Biochemist: The target is a bacterial RepB/MobA-like C-terminal domain-containing protein, possibly just one domain of it.

Target: MCHENSLTRSYYDKGDEFATDFAYALALCRRGYKQTEISQRIIATRQNWKNHIGPKKMGNYLTRTITKAWKIVTQN

Starting antibody Fv: VH: QVQLQQSGADLVRPGASVKLSCTASGFTFTSLGIHWVKQRPEQGLEWIGRINLSTGETKYAPKFQDKATLTADTSSNTAYLQLSSLTSEDTAVYYCGRAFLDPSWGQGTTLTVSS VL: DIVMTQSQKLMSTSVGDRVSITCKASQIIDGFLAWYQQKPGQSPKPLIYLLLFRNTGVPDRFTGSGSGTDFTLTINNVQSDDLADYFCLQLEDDPLTFGAGTKLELK

Modelled complex:
Amino acid sequence: MCHENSLTRSYYDKGDEFATDFAYALALCRRGYKQTEISQRIIATRQNWKNHIGPKKMGNYLTRTITKAWKIVTQN
Amino acid sequence: QVQLQQSGADLVRPGASVKLSCTASGFTFTSLGIHWVKQRPEQGLEWIGRINLSTGETKYAPKFQDKATLTADTSSNTAYLQLSSLTSEDTAVYYCGRAFLDPSWGQGTTLTVSS
Amino acid sequence: DIVMTQSQKLMSTSVGDRVSITCKASQIIDGFLAWYQQKPGQSPKPLIYLLLFRNTGVPDRFTGSGSGTDFTLTINNVQSDDLADYFCLQLEDDPLTFGAGTKLELK
């Protein structure tokens, strides 16, 4: 039986906001989610955005983080 | 480009406690965990634990649970490692560092526990 | 605890060679694997983080690869400056654990 918590960011908690985002992004990449969908899920569920509160800084961070996760999944 | 500056070498007696410091500087706080590592020649590198500088949340390796206490001063971006009931087994170099994103490590603090 | 095994304690090489340093994990690691270099009297220097990515200032002749439980640091065109100890680190699961290290030396 699939555990529904495996689709939530908190399930991938690593005690670090970046590490948690990265682990969550990896899991979603492996499930075939598009990068825009992954970005939206992180935005909706992560609560602490101290260094990324503007849309430009947040967008840049998410693009870099999800791109790294995708490279691991595809091993380019 | 986070830089980590650690406190200087220390010589302490068995049974005492010591508090080592690690100050982070730089412009990014996307990964706020400060990790502590112990290095001895025959024991290699051992993870002590981590502290989140934003939340104060800590996590310890089981073997250090009763030896180490991690604290932080978020206003100065400084993490502290307190070691209690010191013995000769605590003689080591202690590193602080960021490990997940753009990792960087301090220069190390040599602790010598001797009579 | 995830045990990280570096079966090669010492590797002898020559300048210009290609060297592969291996690390095996006792459990699956998905992305949270790093490589560190340490020279005598110095702190560990990060080489590779998140399995594949070179840290700032690391030459592109250092590459990380692997998946599952088997991981490799490859050094192409070895230079004398690369003579050091090399450690893997897993950050997949607490407690974080290091390999025992591989010393790289000249023949």

Where is the site?

Structural biologist: It spans a loop around Lys14 and Asp16 and a helical face including Phe18, Phe22 and Ile72. Binder residues are marked HC (heavy chain) or LC (light chain), numbered sequentially; unmarked residues are the target's. Every structure and outcome here is a computer prediction, with nothing measured. Each mutant is compared with the template, the best design so far.

Biochemist: How do HC p.Arg50Ala, p.Phe100Val and p.Leu101Phe with LC p.Leu52Arg affect the thermodynamic favourability of binding?

Structural biologist: It is predicted to fall sharply, and no reliable pose emerges. In the template, HC Arg50 hydrogen-bonds to Lys14's backbone, HC Phe100 and Leu101 cover Phe18, and LC Leu52 meets Ile72. No single replacement can be blamed.

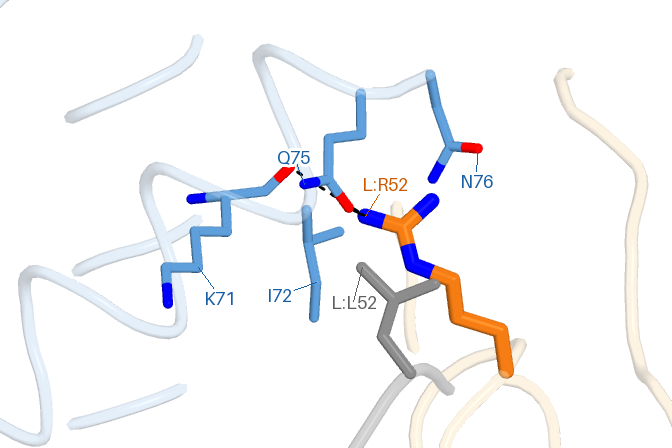
LC p.Leu52Arg near Ile72 and Gln75, with the old side chain gray, the new orange and target residues blue. Throughout, dashed lines are the polar contacts of just the one model drawn; the text goes by what most predictions agree on, which may be fewer bonds.

Biochemist: Do HC p.Ser31Gly and p.Arg50Phe improve or worsen binding?

Structural biologist: They worsen predicted binding greatly, again leaving the pose uncertain. Neither new residue has a side-chain donor, which probably costs the hydrogen bonds to Asp16 and Lys14.

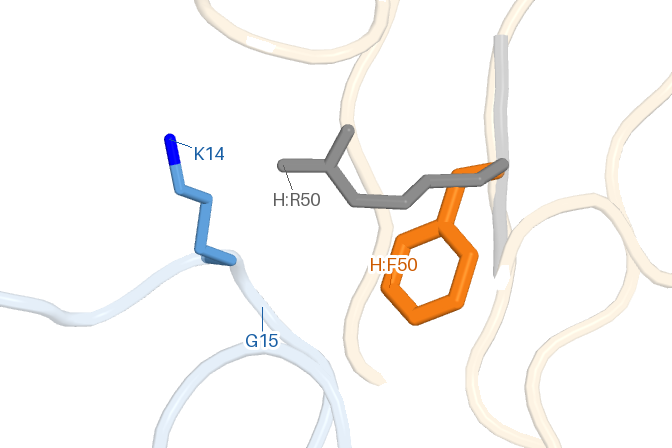
HC p.Arg50Phe, laid onto the template's pose, near Lys14 and Gly15.

Biochemist: Say we engineer in HC p.Gly33Ala, p.Phe100Tyr and p.Leu101Gln with LC p.Phe32Trp. Gain, loss or no real change?

Structural biologist: A predicted gain, so this becomes the template. HC Ala33 in CDR-H1 keeps its backbone bond to Asp16 and adds packing there, while the other replacements keep their partners. HC Leu32 and Asn52 gain bonds to Glu17 and Gly15, though LC Glu92 loses its Lys14 salt bridge. A snugger fit around the loop may explain it.

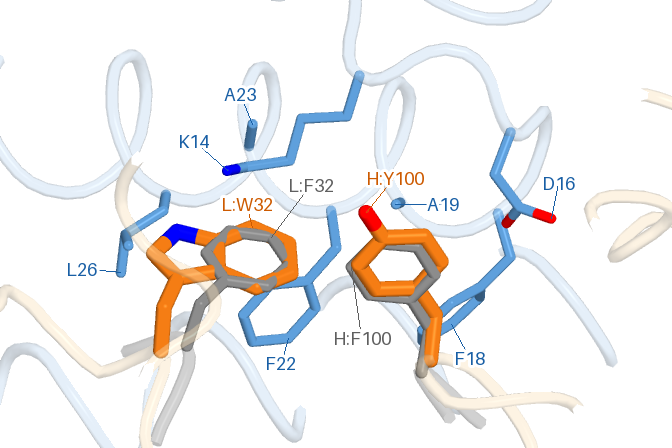
LC p.Phe32Trp and HC p.Phe100Tyr beside Phe18, Ala19 and Phe22.

Biochemist: What happens to favourability with HC p.Leu32Tyr and LC p.Tyr49Arg, p.Leu50Ile and p.Leu91Gly?

Structural biologist: It drops steeply in the model, and the pose moves. HC Tyr32 trades backbone bonds to Asp16 and Glu17 for Phe18 packing. Framework LC Arg49 puts positive charge beside Lys68, probably repelling it, and LC Ile50 loses Phe18. LC Gly91 still bonds to Lys14.

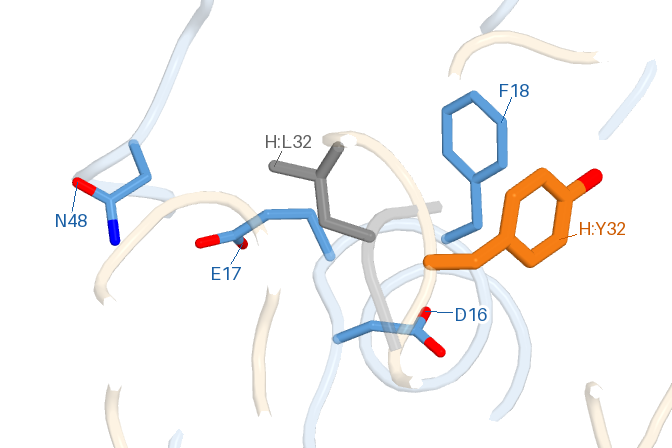
HC p.Leu32Tyr near Asp16, Glu17 and Phe18.

Biochemist: Is binding better or worse with HC p.Gln101Glu and LC p.Gly31Leu?

Structural biologist: Worse, as predicted here. HC Glu101 in CDR-H3 adds salt bridges to Arg64 and Lys68, and LC Leu31 in CDR-L1 reaches Phe22, Leu26 and Ile72, which glycine at most grazed. HC Leu32 loses its Glu17 bond, but the contacts don't clearly explain the decline.

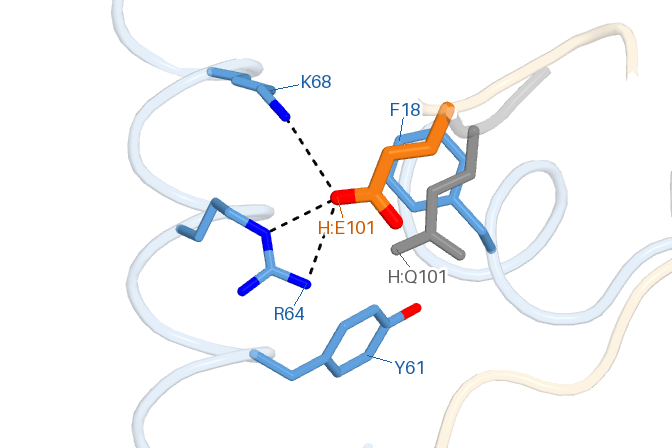
HC p.Gln101Glu near Phe18, Arg64 and Lys68.

Biochemist: Gain or loss from HC p.Phe29Tyr, p.Tyr100Phe and p.Gln101Leu with LC p.Leu91Gly?

Structural biologist: A computed loss. HC Tyr29 exchanges a backbone bond to Asn51 for His52 packing, and HC Phe100 no longer rests steadily on the target, although HC Leu101 adds Ala19. HC Ser31 and Leu32 lose their Asp16 bonds, suggesting a loosened CDR-H1.

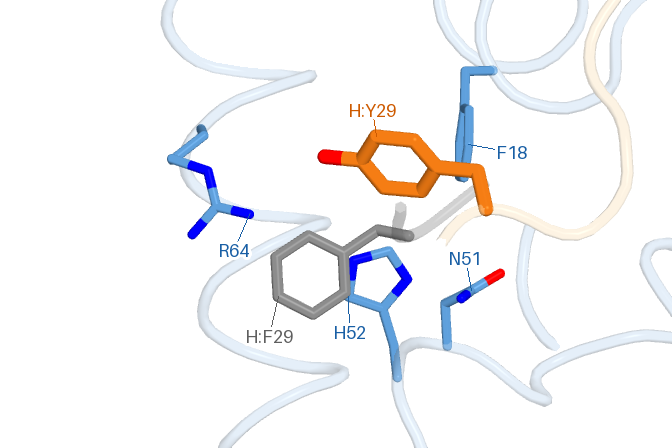
HC p.Phe29Tyr near Asn51 and His52.

Biochemist: How does favourability respond to HC p.Leu32Phe and p.Tyr100His with LC p.Gly31Val and p.Trp32Phe?

Structural biologist: It goes down in the prediction, with a shifted pose. HC Phe32 packs against Asp16 and Phe18 but gives up the backbone bonds. HC His100 leaves Asp16 and Phe18, LC Phe32 loses Ala19, and LC Val31 touches Ile72. The lost loop bonds may outweigh the new packing.

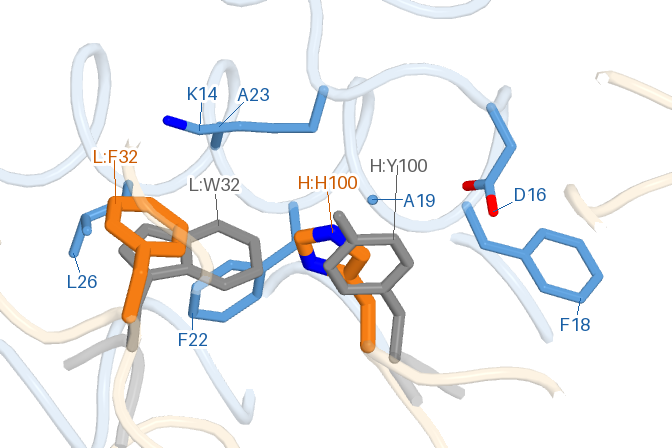
LC p.Trp32Phe and HC p.Tyr100His around Lys14, Ala19 and Phe22.

Biochemist: Can you tell me whether HC p.Arg50Lys and p.Ser54Thr help or hurt?

Structural biologist: Neither; the prediction looks neutral, and the template stays. In CDR-H2, lysine donates to Lys14's backbone as arginine did. HC Ser54 only brushed Glu17 and Asn48, so threonine's lack of contact probably costs little.

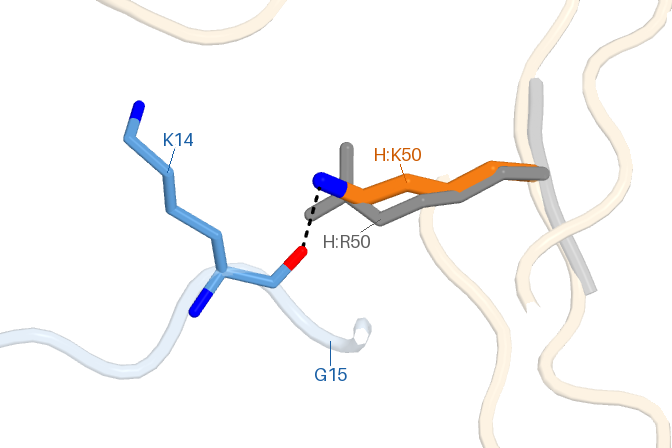
HC p.Arg50Lys beside Lys14 and Gly15.

Biochemist: Suppose we make HC p.Tyr100His and LC p.Gly31Glu. Gain or loss?

Structural biologist: A large predicted loss. Histidine keeps tyrosine's partners, but LC Glu31 pairs with Arg30 while neighbouring LC Asp30 loses that salt bridge, and HC Arg50 releases Lys14. Setting a carboxylate against hydrophobic Leu26 and Ile72 may also be costly.

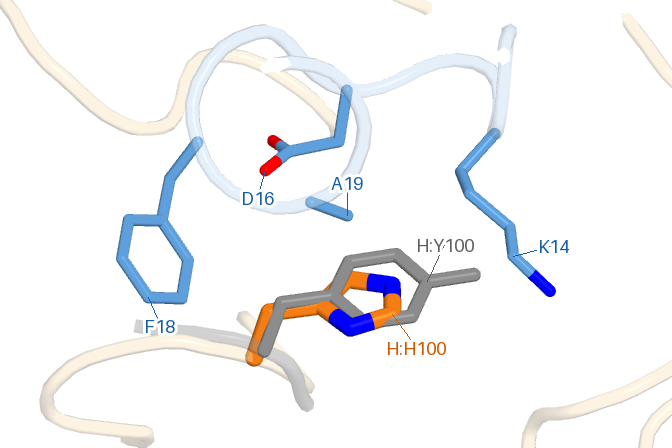
HC p.Tyr100His near Asp16, Phe18 and Ala19.

Biochemist: How is favourability affected by LC p.Gly31Val and p.Leu50Met?

Structural biologist: It is expected to decrease. LC Val31 reaches Leu26 and Ile72, but LC Met50 in CDR-L2 keeps Phe22 and loses Phe18. The HC bonds to Glu17 also go. Leucine's shape may suit that aromatic pair better.

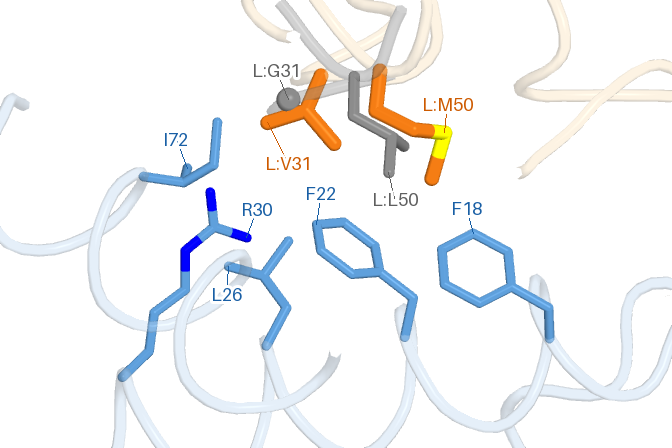
LC p.Leu50Met and p.Gly31Val near Phe18, Phe22, Leu26 and Ile72.

Biochemist: Do HC p.Tyr100Gly and LC p.Leu50Val strengthen or weaken binding?

Structural biologist: They weaken modelled binding severely, with no dependable pose. Both shrink side chains that covered Phe18, probably hollowing out the hydrophobic centre.

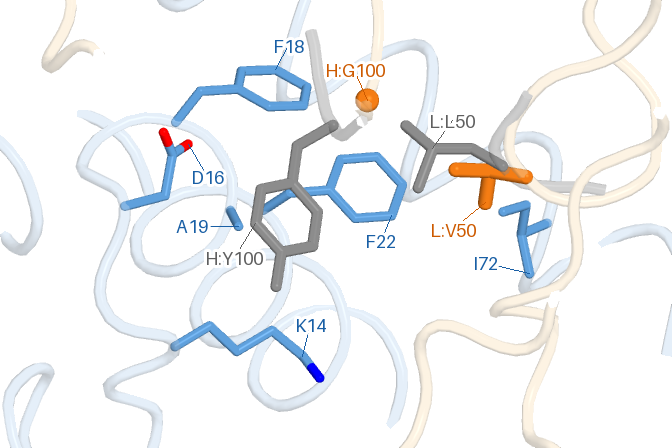
HC p.Tyr100Gly and LC p.Leu50Val, laid onto the template's pose, near Phe18 and Phe22.

Biochemist: Say we introduce HC p.Leu32Met and p.Arg50Leu with LC p.Tyr49Phe and p.Leu50Gly. Any change?

Structural biologist: A heavy predicted loss. HC Met32 and Leu50 lack their predecessors' hydrogen bonds to the loop. LC Phe49 moves from Lys68 to Phe18, and LC Gly50 abandons Phe18 and Phe22. Both polar anchoring and packing seem to suffer.

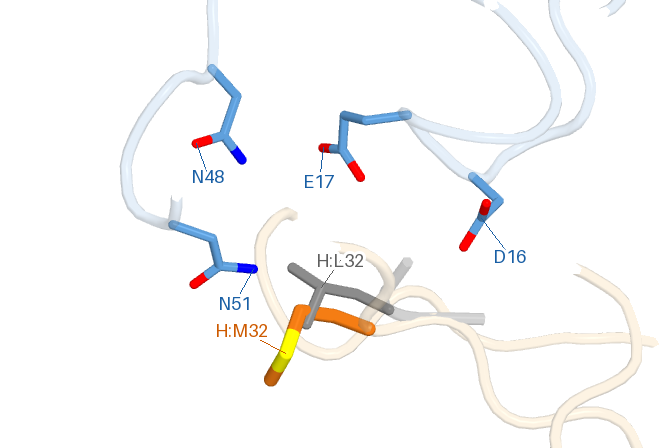
HC p.Leu32Met near Asp16, Glu17 and Asn51.

Biochemist: Where does favourability go with HC p.Leu32Val and LC p.Leu50Trp, p.Leu52Ile and p.Phe53Leu?

Structural biologist: Far down, in the model. The pose shifts, perhaps to accommodate LC Trp50, which leaves Phe18 and spreads toward Leu26, Arg30 and Ile72. LC Ile52 loses Ile72 and Gln75, LC Leu53 loses Lys68 and Lys71, and HC Val32 forfeits the backbone bonds.

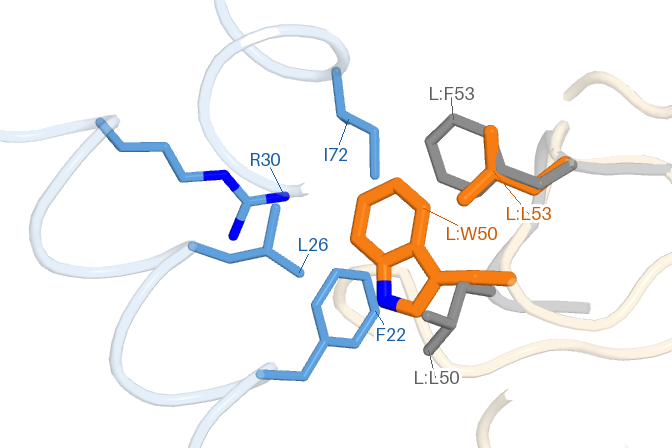
LC p.Leu50Trp and p.Phe53Leu near Phe22 and Ile72, with the old binder laid onto the new pose.

Biochemist: Do HC p.Gln101Leu and LC p.Trp32Leu improve or worsen things?

Structural biologist: They worsen predicted binding. HC Leu101 adds Ala19, but LC Leu32 holds just Phe22 and Leu26, giving up Lys14, Ala19 and Ala23. CDR-H1 also loses bonds to Asp16 and Glu17. A flat ring probably spans this patch better.

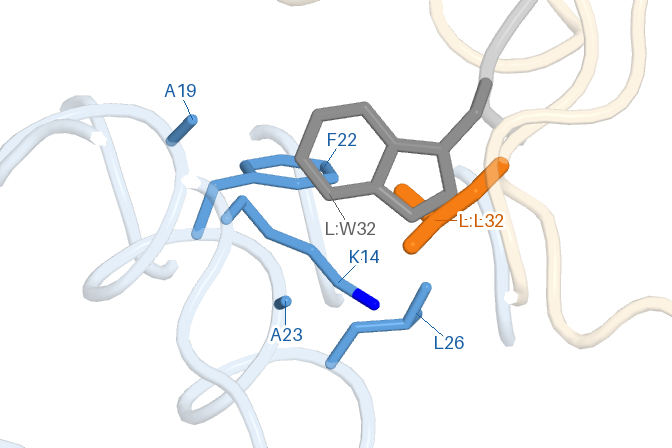
LC p.Trp32Leu near Ala19, Phe22 and Leu26.

Biochemist: Gain, loss or neither from LC p.Asp30Ile and p.Leu52Tyr?

Structural biologist: A large computed loss. LC Ile30 touches Arg30 but cannot form a salt bridge. LC Tyr52 keeps its packing and adds a bond to Ile72's backbone, apparently too little to offset the missing charge pair and lost CDR-H1 bonds.

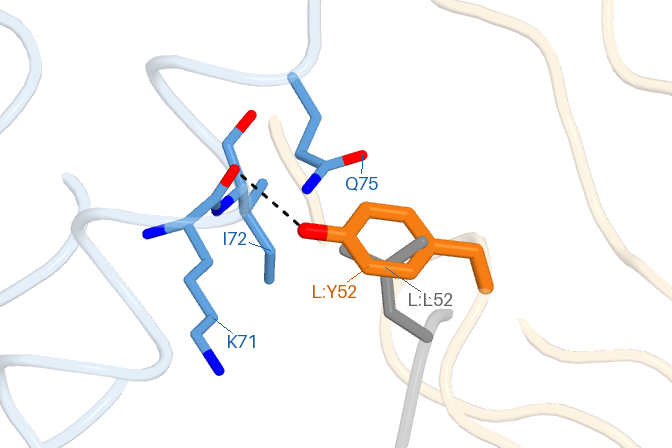
LC p.Leu52Tyr beside Ile72 and Gln75.

Biochemist: How do HC p.Thr30Val and p.Leu32Asp with LC p.Tyr49Trp and p.Leu50Val affect favourability?

Structural biologist: It is predicted to drop markedly. HC Asp32 sits near Asp16, where like charges probably repel, and HC Val30 loses Phe18 and His52. LC Trp49 picks up Phe18, but LC Val50 lets it go.

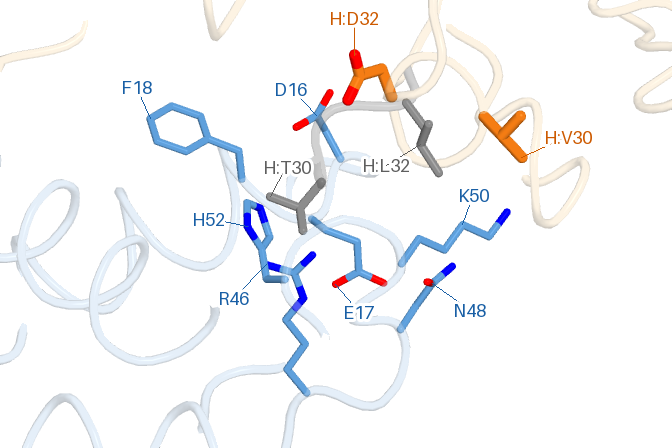
HC p.Leu32Asp and p.Thr30Val near Asp16, Glu17 and His52.

Biochemist: Is binding improved or worsened by HC p.Phe29Thr and LC p.Phe53Trp?

Structural biologist: Neither, by prediction, so the template stands. HC Thr29 keeps the Asn51 bond, which uses its backbone. LC Trp53 retains Lys68 and Lys71 but loses Ile72. Bonds to Glu17 go, perhaps balanced by HC Thr30 bonding to Arg46.

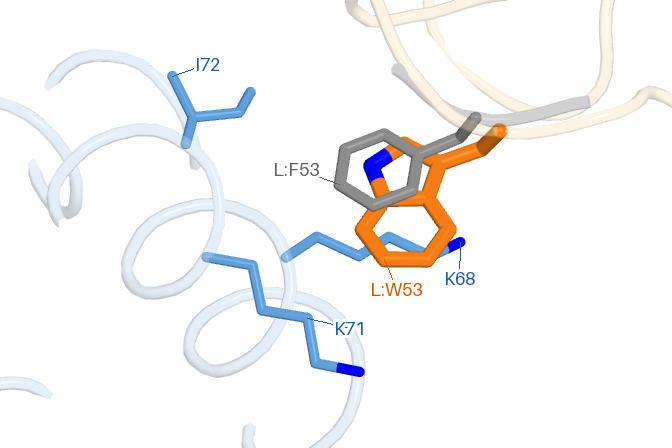
LC p.Phe53Trp near Lys68, Lys71 and Ile72.

Biochemist: Say we engineer in HC p.Leu32Gly and LC p.Trp32Phe. Gain or loss?

Structural biologist: A predicted gain, and both are kept. LC Phe32 covers the same residues as tryptophan. HC Gly32 keeps the backbone bond to Glu17 but not to Asp16, while HC Ser31 switches from Asp16 to Asn51. Glycine may let CDR-H1 settle more comfortably, but the contacts don't establish why the pair helps.

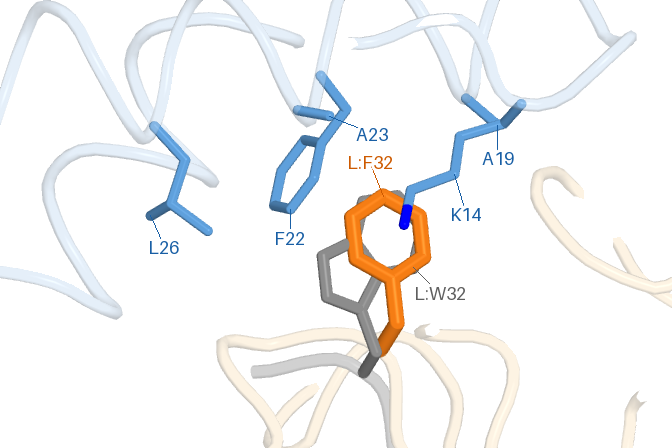
LC p.Trp32Phe against Lys14, Ala19, Phe22 and Ala23.

Biochemist: Which design is best overall?

Structural biologist: That last mutant, predicted to bind far better than the start, with a confidently modelled interface. It carries HC p.Leu32Gly, p.Gly33Ala, p.Phe100Tyr and p.Leu101Gln; the LC is back to its starting sequence.

Final design: VH: QVQLQQSGADLVRPGASVKLSCTASGFTFTSGAIHWVKQRPEQGLEWIGRINLSTGETKYAPKFQDKATLTADTSSNTAYLQLSSLTSEDTAVYYCGRAYQDPSWGQGTTLTVSS VL: DIVMTQSQKLMSTSVGDRVSITCKASQIIDGFLAWYQQKPGQSPKPLIYLLLFRNTGVPDRFTGSGSGTDFTLTINNVQSDDLADYFCLQLEDDPLTFGAGTKLELK

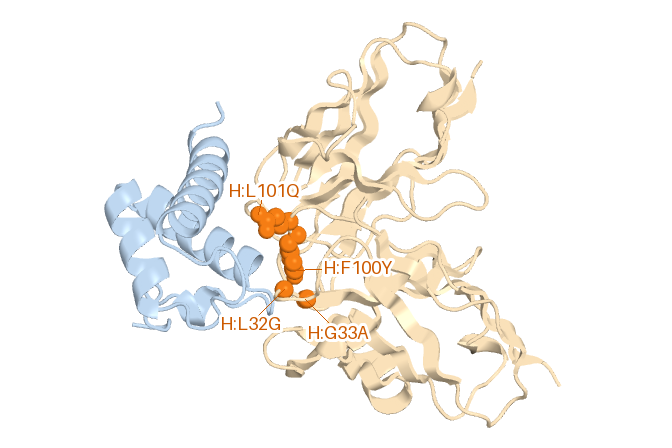
The final complex, with the target pale blue, the binder pale orange and side chains differing from the start as orange spheres.

Biochemist: So what does this target want from a binder?

Structural biologist: The predictions favour hydrogen bonds along Lys14 to Glu17, from small HC Gly32 and Ala33, polar HC Asn52, and arginine or lysine at HC position 50. On the helices, they favour HC Tyr100 and Gln101 at Phe18, LC Leu50 spanning Phe18 and Phe22, and aromatic rings at LC positions 32 and 53. LC Leu52 covers Ile72, and LC Asp30 pairs with Arg30.

They disfavour like charges beside Asp16 or Lys68, uncovering Phe18, and enlarging LC Gly31, even when that adds contacts. Since the replacements always came in groups, these preferences remain inferences.